# A nanobody against methionine sulfoxide reductase B4

The nanobody covered a patch of strands and adjoining loops on a eukaryotic peptide methionine sulfoxide reductase B4. This surface mixes prolines and aliphatic side chains with asparagines, lysines and exposed backbone.

Target sequence: MADLVTVVKKTEEEWRAVLSPEQFRILRQKGTETPGTEEYDKFFEEGIFSCIGCKTPLYKSTTKFDAGCGWPAFFEGLPGAINRAPDPDGRRTEITCAVCDGHLGHVHKGEGYSTPTDERLCVNSVSINFNPAKPSSIT

Starting nanobody: QVQLQESGGGLVQPGGSLRLSCAASGSIDDNVQAGWYRQAPGKQREPVAISFIGGATKYAEPVKGRFTISRDNAQNKVYLQMNSLKPEDTAVYYCWLLDITEGEDSWGQGTQVTVSS

Computed backbone of the complex, before any changes:
């Protein structure tokens, strides 16, 4: 066996069985949630954001910042977690979960925020779930 | 807080094999994502192989079909089996873990792999 990569694969019916209708619309059908309507836009708790569909860790809370755009924004994804593809119209670059291909949102560049990278990964709250960390103590 | 120790690096001829091992000081469980990264002289550290929570794996294109990441949660170890090694695989290899309950990742100190005739 030359290919040992395991990818989460589900049929549309299987996905509909485990996702709410809004989660399905956004994650599987590339929808966009209404700005400011979900729990993670102004949410800055310490922890890890994971894909709602396959639970793959995607973002550390330390990369989240307030872009003022109405969606949660991150300046960097976890290593290997995020795939990028141009939209069919060529105007924006889609970001997807590298494991299940779920739609997360779009990445933007060159906006001049005072963050460590040139990127803003703009993510639908319904595409992610938050896992809180213990209090950060360094021993 | 998890401490990581790599072993198994060394000098090997092209076409040879090595198995890297990473021992973790804490438990490896379903809340832990693991990976191997490498850094060649004068280059940036790059991902090589990732074992995601839930069992999926992903490999960098240059190593697909030659390298295999695995883990032994009972022994708190992560492995990288490297077959058909090439000179361009020469690098320091780093173990990486993310424990989502801690919200932090950890890096090992690295182990040198040199592929040369």
């Amino acid at each position: 066996m030359a290919d040992l990569v395991t990818v989460v694969k589900k049929t549309e019916e299987e996905w509909r069985a485990v996702l709410s209708p809004e989660q399905f619309r956004i994650l599987r059908q590339k929808g966009t949630e209404t700005p400011g309507t979900e729990e993670y836009d102004k949410f800055f708790e310490e922890g890890i954001f994971s894909c709602i569909g396959c639970k793959t860790p995607l973002y550390k809370s330390t990369t989240k910042f307030d872009a003022g755009c109405g969606w949660p924004a991150f300046f960097e994804g976890l290593p290997g977690a995020i795939n990028r593809a141009p939209d069919p119209d060529g105007r924006r670059t889609e970001i997807t979960c590298a494991v299940c291909d779920g739609h997360l949102g779009h990445v933007h560049k060159g906006e001049g925020y005072s963050t460590p990278t040139d990127e803003r990964l703009c993510v639908n709250s319904v595409s992610i779930n938050f896992n809180p960390a213990k209090p950060s103590s360094i021993t | 807080q998890v401490q990581l120790q790599e072993s198994g690096g060394g000098l090997v001829q092209p076409g040879g094999s090595l198995r890297l091992s990473c021992a973790a000081s804490g438990s490896i469980d379903d809340n832990v994502q693991a990976g191997w990264y490498r850094q060649a002289p004068g280059k940036q550290r790059e991902p090589v192989a990732i074992s995601f929570i839930g069992g999926a794996t992903k490999y960098a294109e240059p190593v697909k079909g030659r390298f295999t990441i695995s883990r032994d949660n009972a022994q708190n170890k992560v492995y990288l089996q490297m077959n058909s090694l090439k000179p361009e695989d020469t690098a320091v290899y780093y173990c990486w873990l993310l424990d989502i309950t801690e919200g932090e990742d950890s890096w090992g100190q690295g182990t040198q792999v040199t592929v040369s005739s």

None of these binders was made or assayed, and all structures and outcomes are predictions. Numbering runs sequentially along each chain, without an antibody scheme.

At the start, CDR2 lay against target T56, P57 and V99, and framework Y37 met target P79. CDR3 covered target I48 and L78 and formed salt bridges with target K60 and K134. All mutations were in the binder, each round building on the best design so far and being compared with it.

## CDR2 and CDR3 around target I48 and P57

Round 1. The I53E/L98A variant was predicted to lose much of its affinity. Binder I53 had rested on target P57, and L98 on target I48, P57 and L78. The variant could not be placed reliably. Adding a charge beside this nonpolar patch while shortening the leucine probably spoiled the fit, though the two effects were not separated.

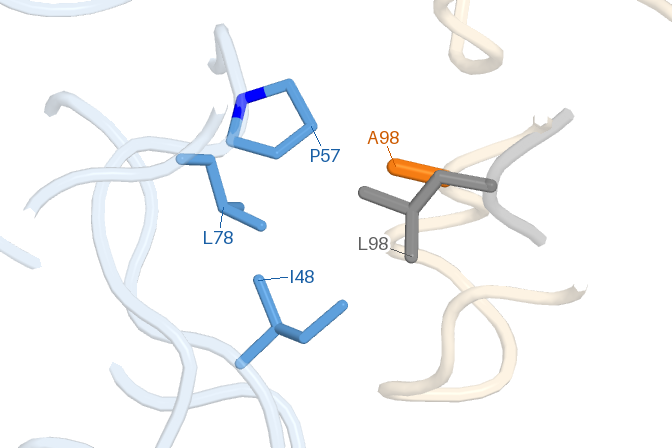
L98A near target I48, P57 and L78, with the old side chain in gray, the new one in orange and target residues in blue. Dashes in these pictures mark polar contacts in a single prediction; a bond that most other predictions lack is treated as absent in the text.

Round 2. Bottom line on D99S/G103A: improved predicted binding. Neither residue at binder position 99 kept a steady contact. G103 had only grazed target I48, K60 and A133, whereas alanine settled against target G47 and I48, perhaps filling a small gap with its methyl group. Binder F52 and T101 gained packing with target G80 and K134, respectively, while binder Q33 left target P57. Both mutations were carried forward.

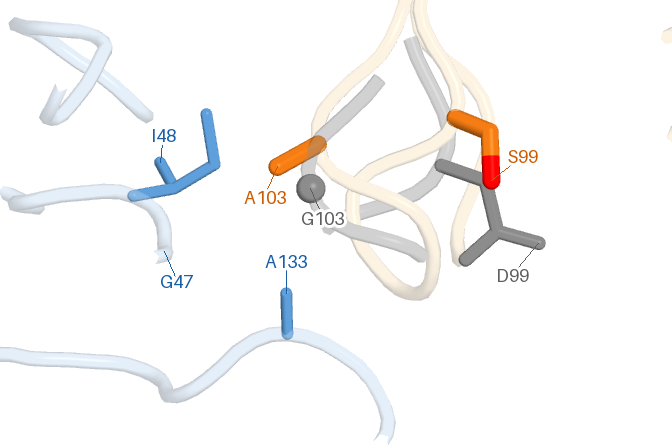
G103A and D99S with target G47, I48 and A133.

Round 3. Annotation for I53T/I100G: affinity-reducing in the model. Both isoleucines had touched target P57, and I100 also reached target I48. No dependable pose emerged, so the loss of two nonpolar contacts at once was only a plausible explanation.

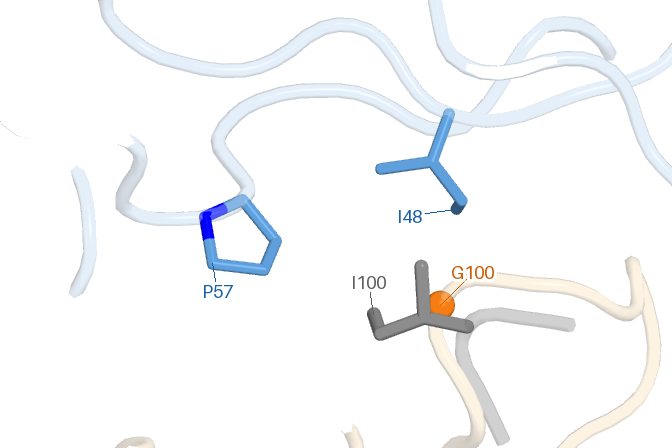
I100G laid onto the earlier design's pose, beside target I48 and P57.

Round 4. The model suggested that E102A/A103R left affinity far lower than before. Binder E102 had only brushed target A133 and K134, while A103 sat against target G47 and I48. The variant's position was uncertain. A long, charged arginine may not have fitted where a methyl had, and removing an acid near a target lysine may also have mattered.

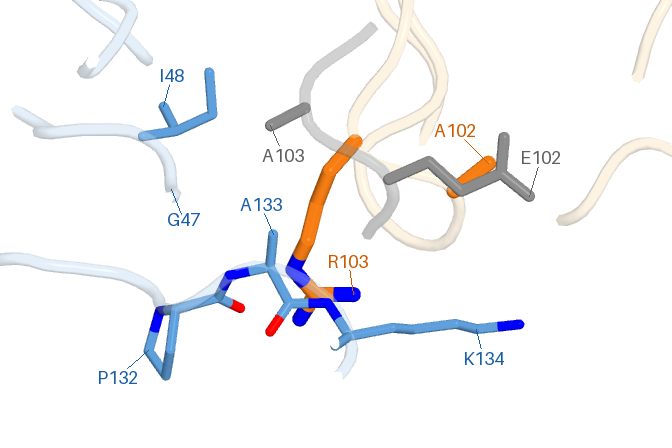
A103R and E102A laid onto the earlier design's pose, with target G47, I48, P132, A133 and K134.

Round 5. The I53Y/I100W variant lost a great deal of predicted affinity. Large aromatics replaced the isoleucines over target P57 and I48, and no trustworthy complex resulted. The rings may have been too bulky, since a nonpolar side chain must also match the shape it covers.

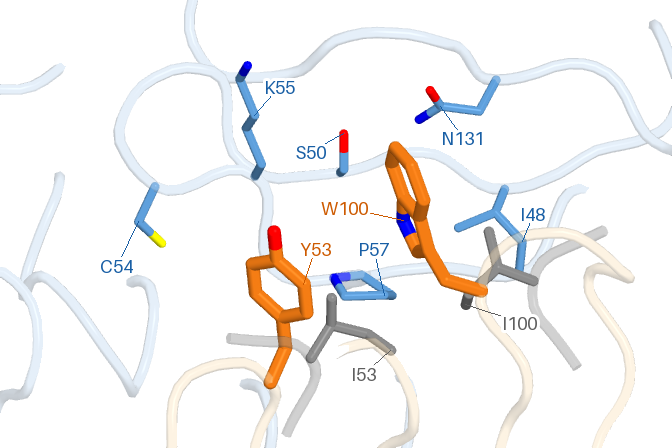
I100W and I53Y among target I48, S50, C54, K55, P57 and N131.

## The target's P79 loop and K60 strand

Round 6. Bottom line on F52L/A103V: poorer computed binding. Binder F52 had spanned target T56, G80, A81 and V99, but leucine merely skimmed target C54 and P57. V103 kept target G47 and traded target I48 for E46 and K60. The pose moved, and binder K58 lost its hydrogen bond to the target G80 backbone. Leucine seemed a poor substitute for the broad ring, although valine may have contributed.

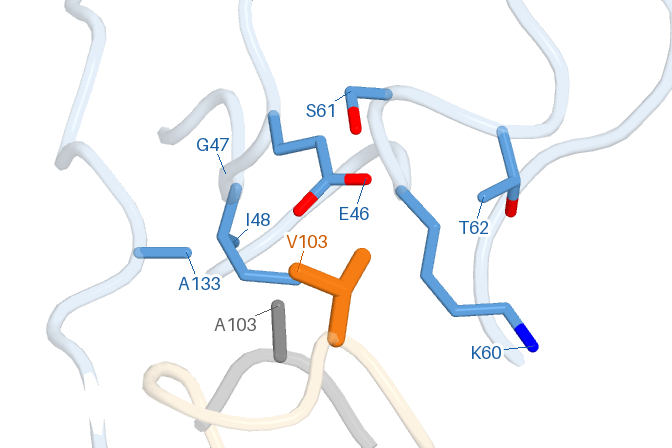
A103V with surrounding target residues, including E46, G47, I48 and K60.

Round 7. Annotation for I50D/L98N: predicted to be strongly affinity-reducing. Binder I50 had leaned on target P79, and L98 on target L78. The model found no convincing pose. Burying aspartate and asparagine here would probably strip away their water without supplying hydrogen-bond partners.

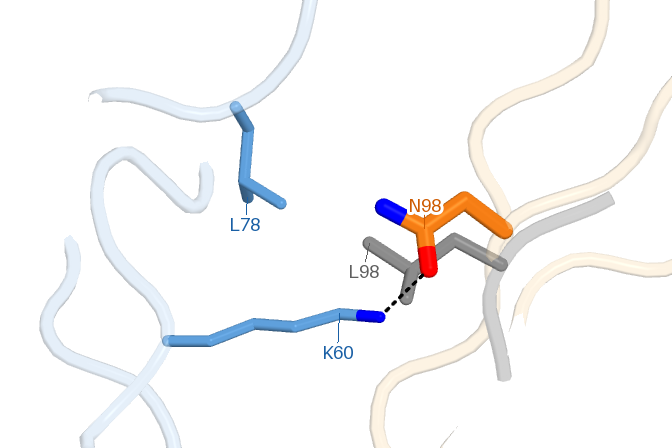
L98N beside target K60 and L78.

Round 8. The model suggested that I100G/D105E left affinity higher than before. Binder position 100 gave up packing against target I48 and P57 and gained a hydrogen bond from its backbone to target N131. E105 preserved the salt bridge to target K60. As the pose shifted, binder Q33 and L98 picked up target P57, and framework P47 reached target P79. Binder W96 let go of target P79, and T101 lost its backbone bond and packing with target K134.

I100G had fared worse alongside I53T, so its partner mutation evidently mattered. Glycine's flexibility and glutamate's extra reach may together have let the loop reseat. Both mutations were kept.

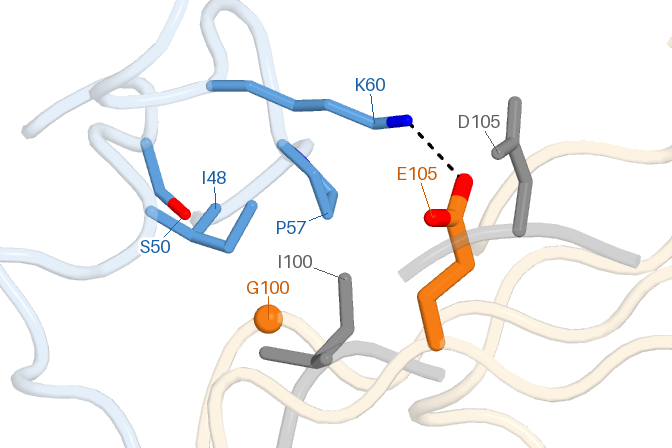
I100G and D105E with target I48, S50, P57 and K60.

## Binder positions 52 and 98

Round 9. The F52L/L98Q variant lost affinity in the model. Of the ring's contacts, L52 retained only target V99. Q98 stayed on target I48 and P57 but left L78. Binder W96 returned to target P79, apparently too little to offset thinner nonpolar packing at both sites.

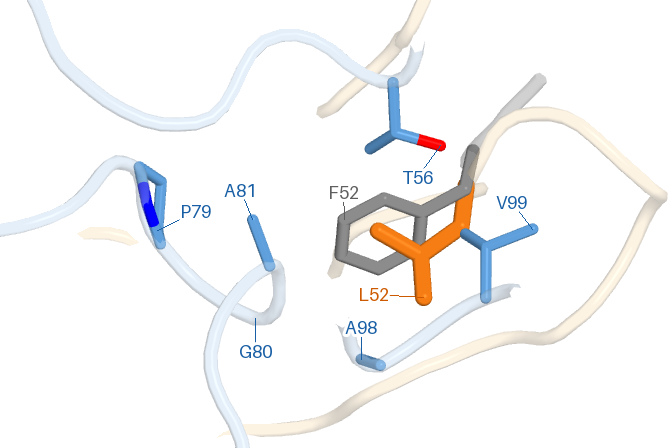
F52L facing target T56, P79, G80, A81, A98 and V99.

Round 10. Bottom line on Q33R/F52Y: much poorer predicted binding. Binder Q33 had touched target P57 and bonded to its backbone. Arginine kept that bond, added others to target T56 and the P79 backbone, and lay over target G80 and A81. Y52 contacted target V7, G80 and V99 and bonded to the G80 backbone.

In the shifted pose, binder K58 lost its hold on target G80, and binder P47 left target P79. The new hydrogen bonds may have displaced better interactions, but the contacts alone did not explain so large a drop.

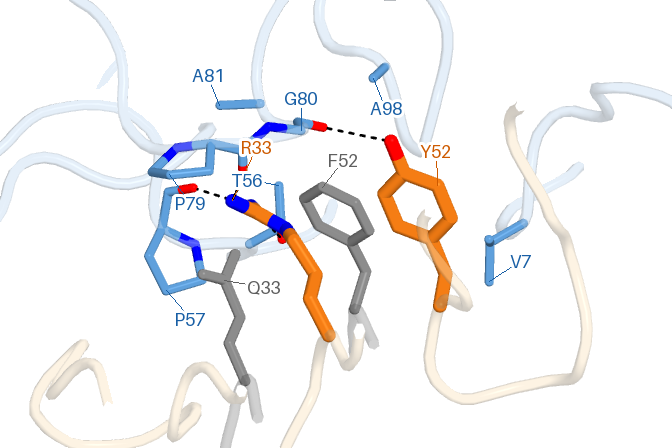
F52Y and Q33R with target V7, T56, P57, P79, G80 and A81.

Round 11. Annotation for G54T/L98F: affinity-reducing, as computed. T54 reached target V8, C54 and V99, where glycine had made no lasting contact. F98 kept target I48 and L78 but exchanged P57 for K60. The binder shifted, gaining a salt bridge from its K64 to target D3 and restoring the W96 packing and T101 backbone bond. It lost the E105 bridge to target K60 and the P47 contact with target P79, which may have outweighed those gains.

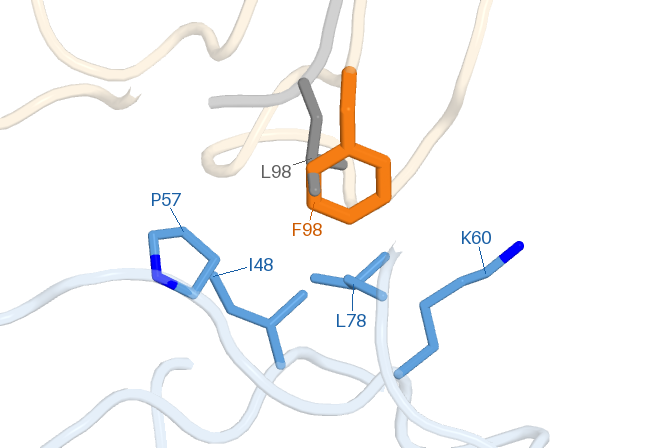
L98F among target I48, P57, K60 and L78.

Round 12. The model suggested that F52M/L98F left affinity far lower. M52 held only target G80, and binder K58 lost its bond to that residue's backbone. F98 added target K60 to leucine's contacts, and binder W96 regained target P79. The contact losses pointed toward position 52, but L98F had also appeared in the previous decline and could not be cleared.

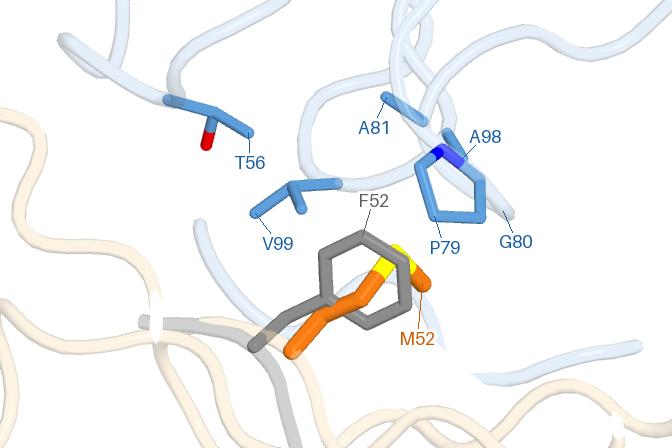
F52M opposite target T56, P79, G80, A81, A98 and V99.

## CDR2 and the CDR3 tip

Round 13. The K58Q/E102W variant was predicted to lose affinity sharply. Binder K58 had hydrogen-bonded to target N83 and the G80 backbone, whereas glutamine simply rested against target M1 and G80. W102 turned a glancing contact with target K134 into packing and a backbone hydrogen bond. That gain at the edge probably could not repay the loss of lysine's bonds.

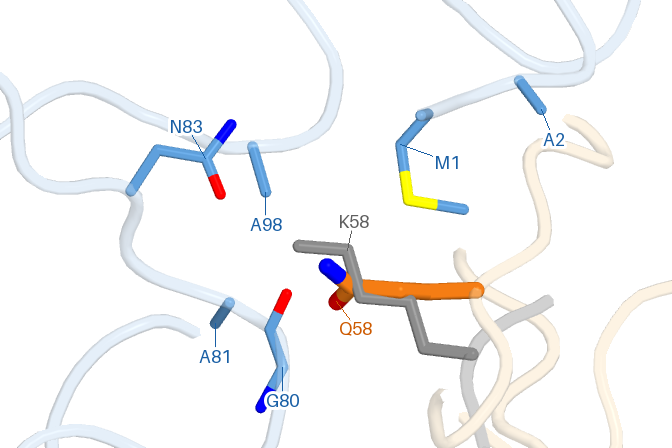
K58Q with target M1, A2, G80, A81, N83 and A98.

Round 14. Bottom line on T101V/A103P: poorer modelled binding. Valine, like threonine, hardly reached target N131. P103 kept target I48 and A133, left G47, and added N131 and P132. These contacts did not explain the decline, though proline may have restricted the loop's backbone unfavorably.

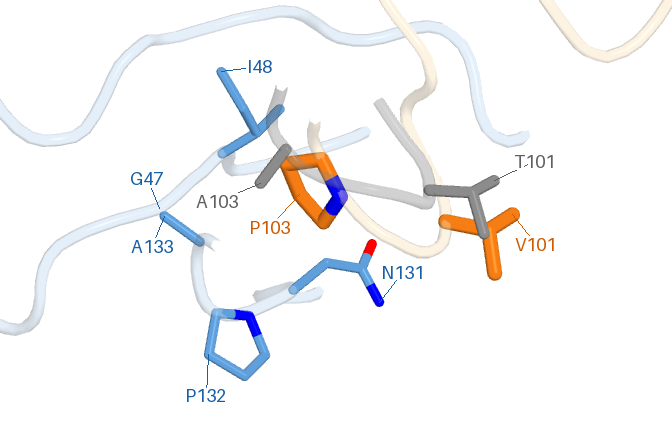
A103P and T101V beside target G47, I48, N131, P132 and A133.

Round 15. Annotation for I50V/G54A: roughly affinity-neutral by prediction. Valine maintained isoleucine's contact with target P79, suggesting that a smaller aliphatic residue could serve. A54 came lightly against target T6, V7 and V8, and binder I53 gained target C54. The pair was not adopted.

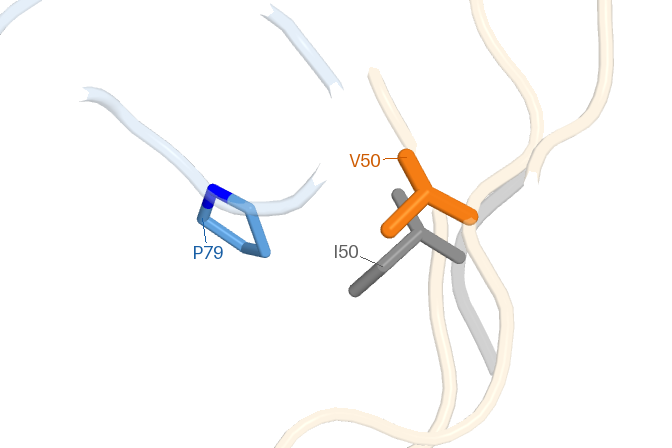
I50V next to target P79.

## CDR3 over target I48 and L78

Round 16. The model suggested that L98K/A103L left affinity much lower than before. Binder L98 had covered target I48, P57 and L78, and A103 had fitted against target G47, I48 and A133. No reliable pose was obtained. A charge on the nonpolar patch and crowding at position 103 were both plausible causes.

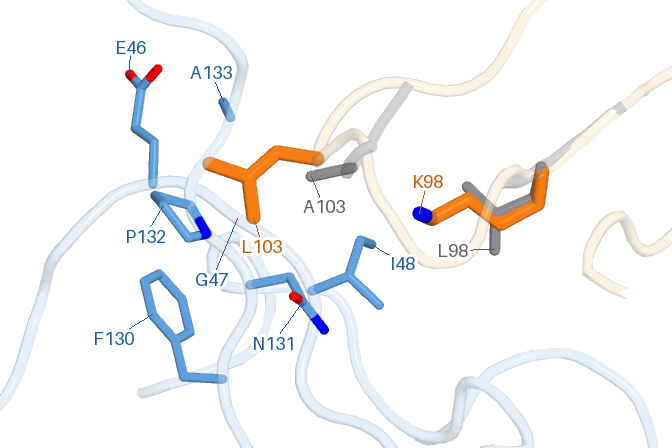
A103L and L98K laid onto the earlier design's pose, near target E46, G47, I48 and F130 through A133.

Round 17. The L98I/E102I variant gained predicted affinity. I98 kept target I48, P57 and L78 and added K60. E102 had grazed target P132 and K134, while I102 grazed only P132. Isoleucine's branching may have suited the patch under position 98, but neither mutation was tried alone. Both were retained.

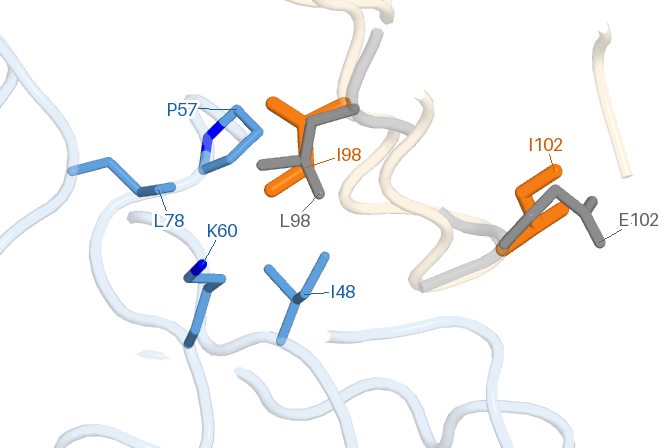
L98I and E102I with target I48, P57, K60 and L78.

## The whole interface

The best design overall came from round 17 and carried L98I/D99S/I100G/E102I/G103A/D105E, all in CDR3. Its predicted binding was far better than the starting nanobody's, with moderate confidence in the modelled interface.

Final nanobody: QVQLQESGGGLVQPGGSLRLSCAASGSIDDNVQAGWYRQAPGKQREPVAISFIGGATKYAEPVKGRFTISRDNAQNKVYLQMNSLKPEDTAVYYCWLISGTIAEESWGQGTQVTVSS

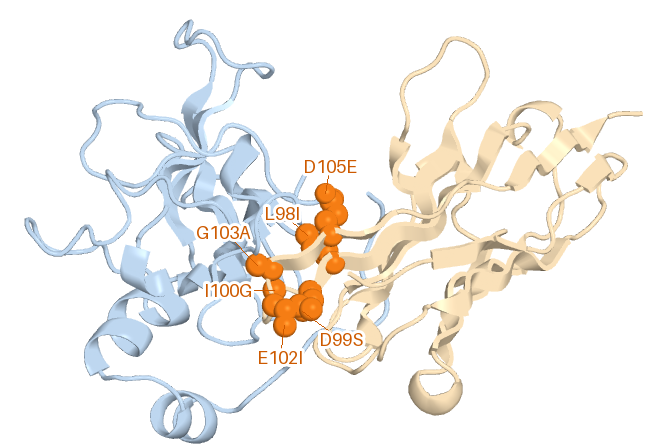
The final complex, with the target in pale blue, the binder in pale orange and side chains that differ from the start as orange spheres.

Because mutations came in pairs, the preferences at single positions remained inferences. In CDR2, the predictions favored phenylalanine at 52 over target G80, A81 and V99, and lysine at 58 bonding to target G80 and N83. Isoleucine or valine at 50 suited target P79, alongside framework Y37 and P47.

In CDR3, they favored a branched aliphatic residue at 98 over target I48, P57 and L78, and a small alanine at 103 against target G47 and I48. They also favored glycine at 100, its backbone bonded to target N131, when paired with glutamate at 105 bridging to target K60.

The predictions argued against polar or charged residues on the nonpolar patches, large aromatics at 98 or 100, anything bigger than alanine at 103, and replacing binder F52 or K58. Extra contacts elsewhere did not compensate when the bond to target G80 or the salt bridge to target K60 was lost.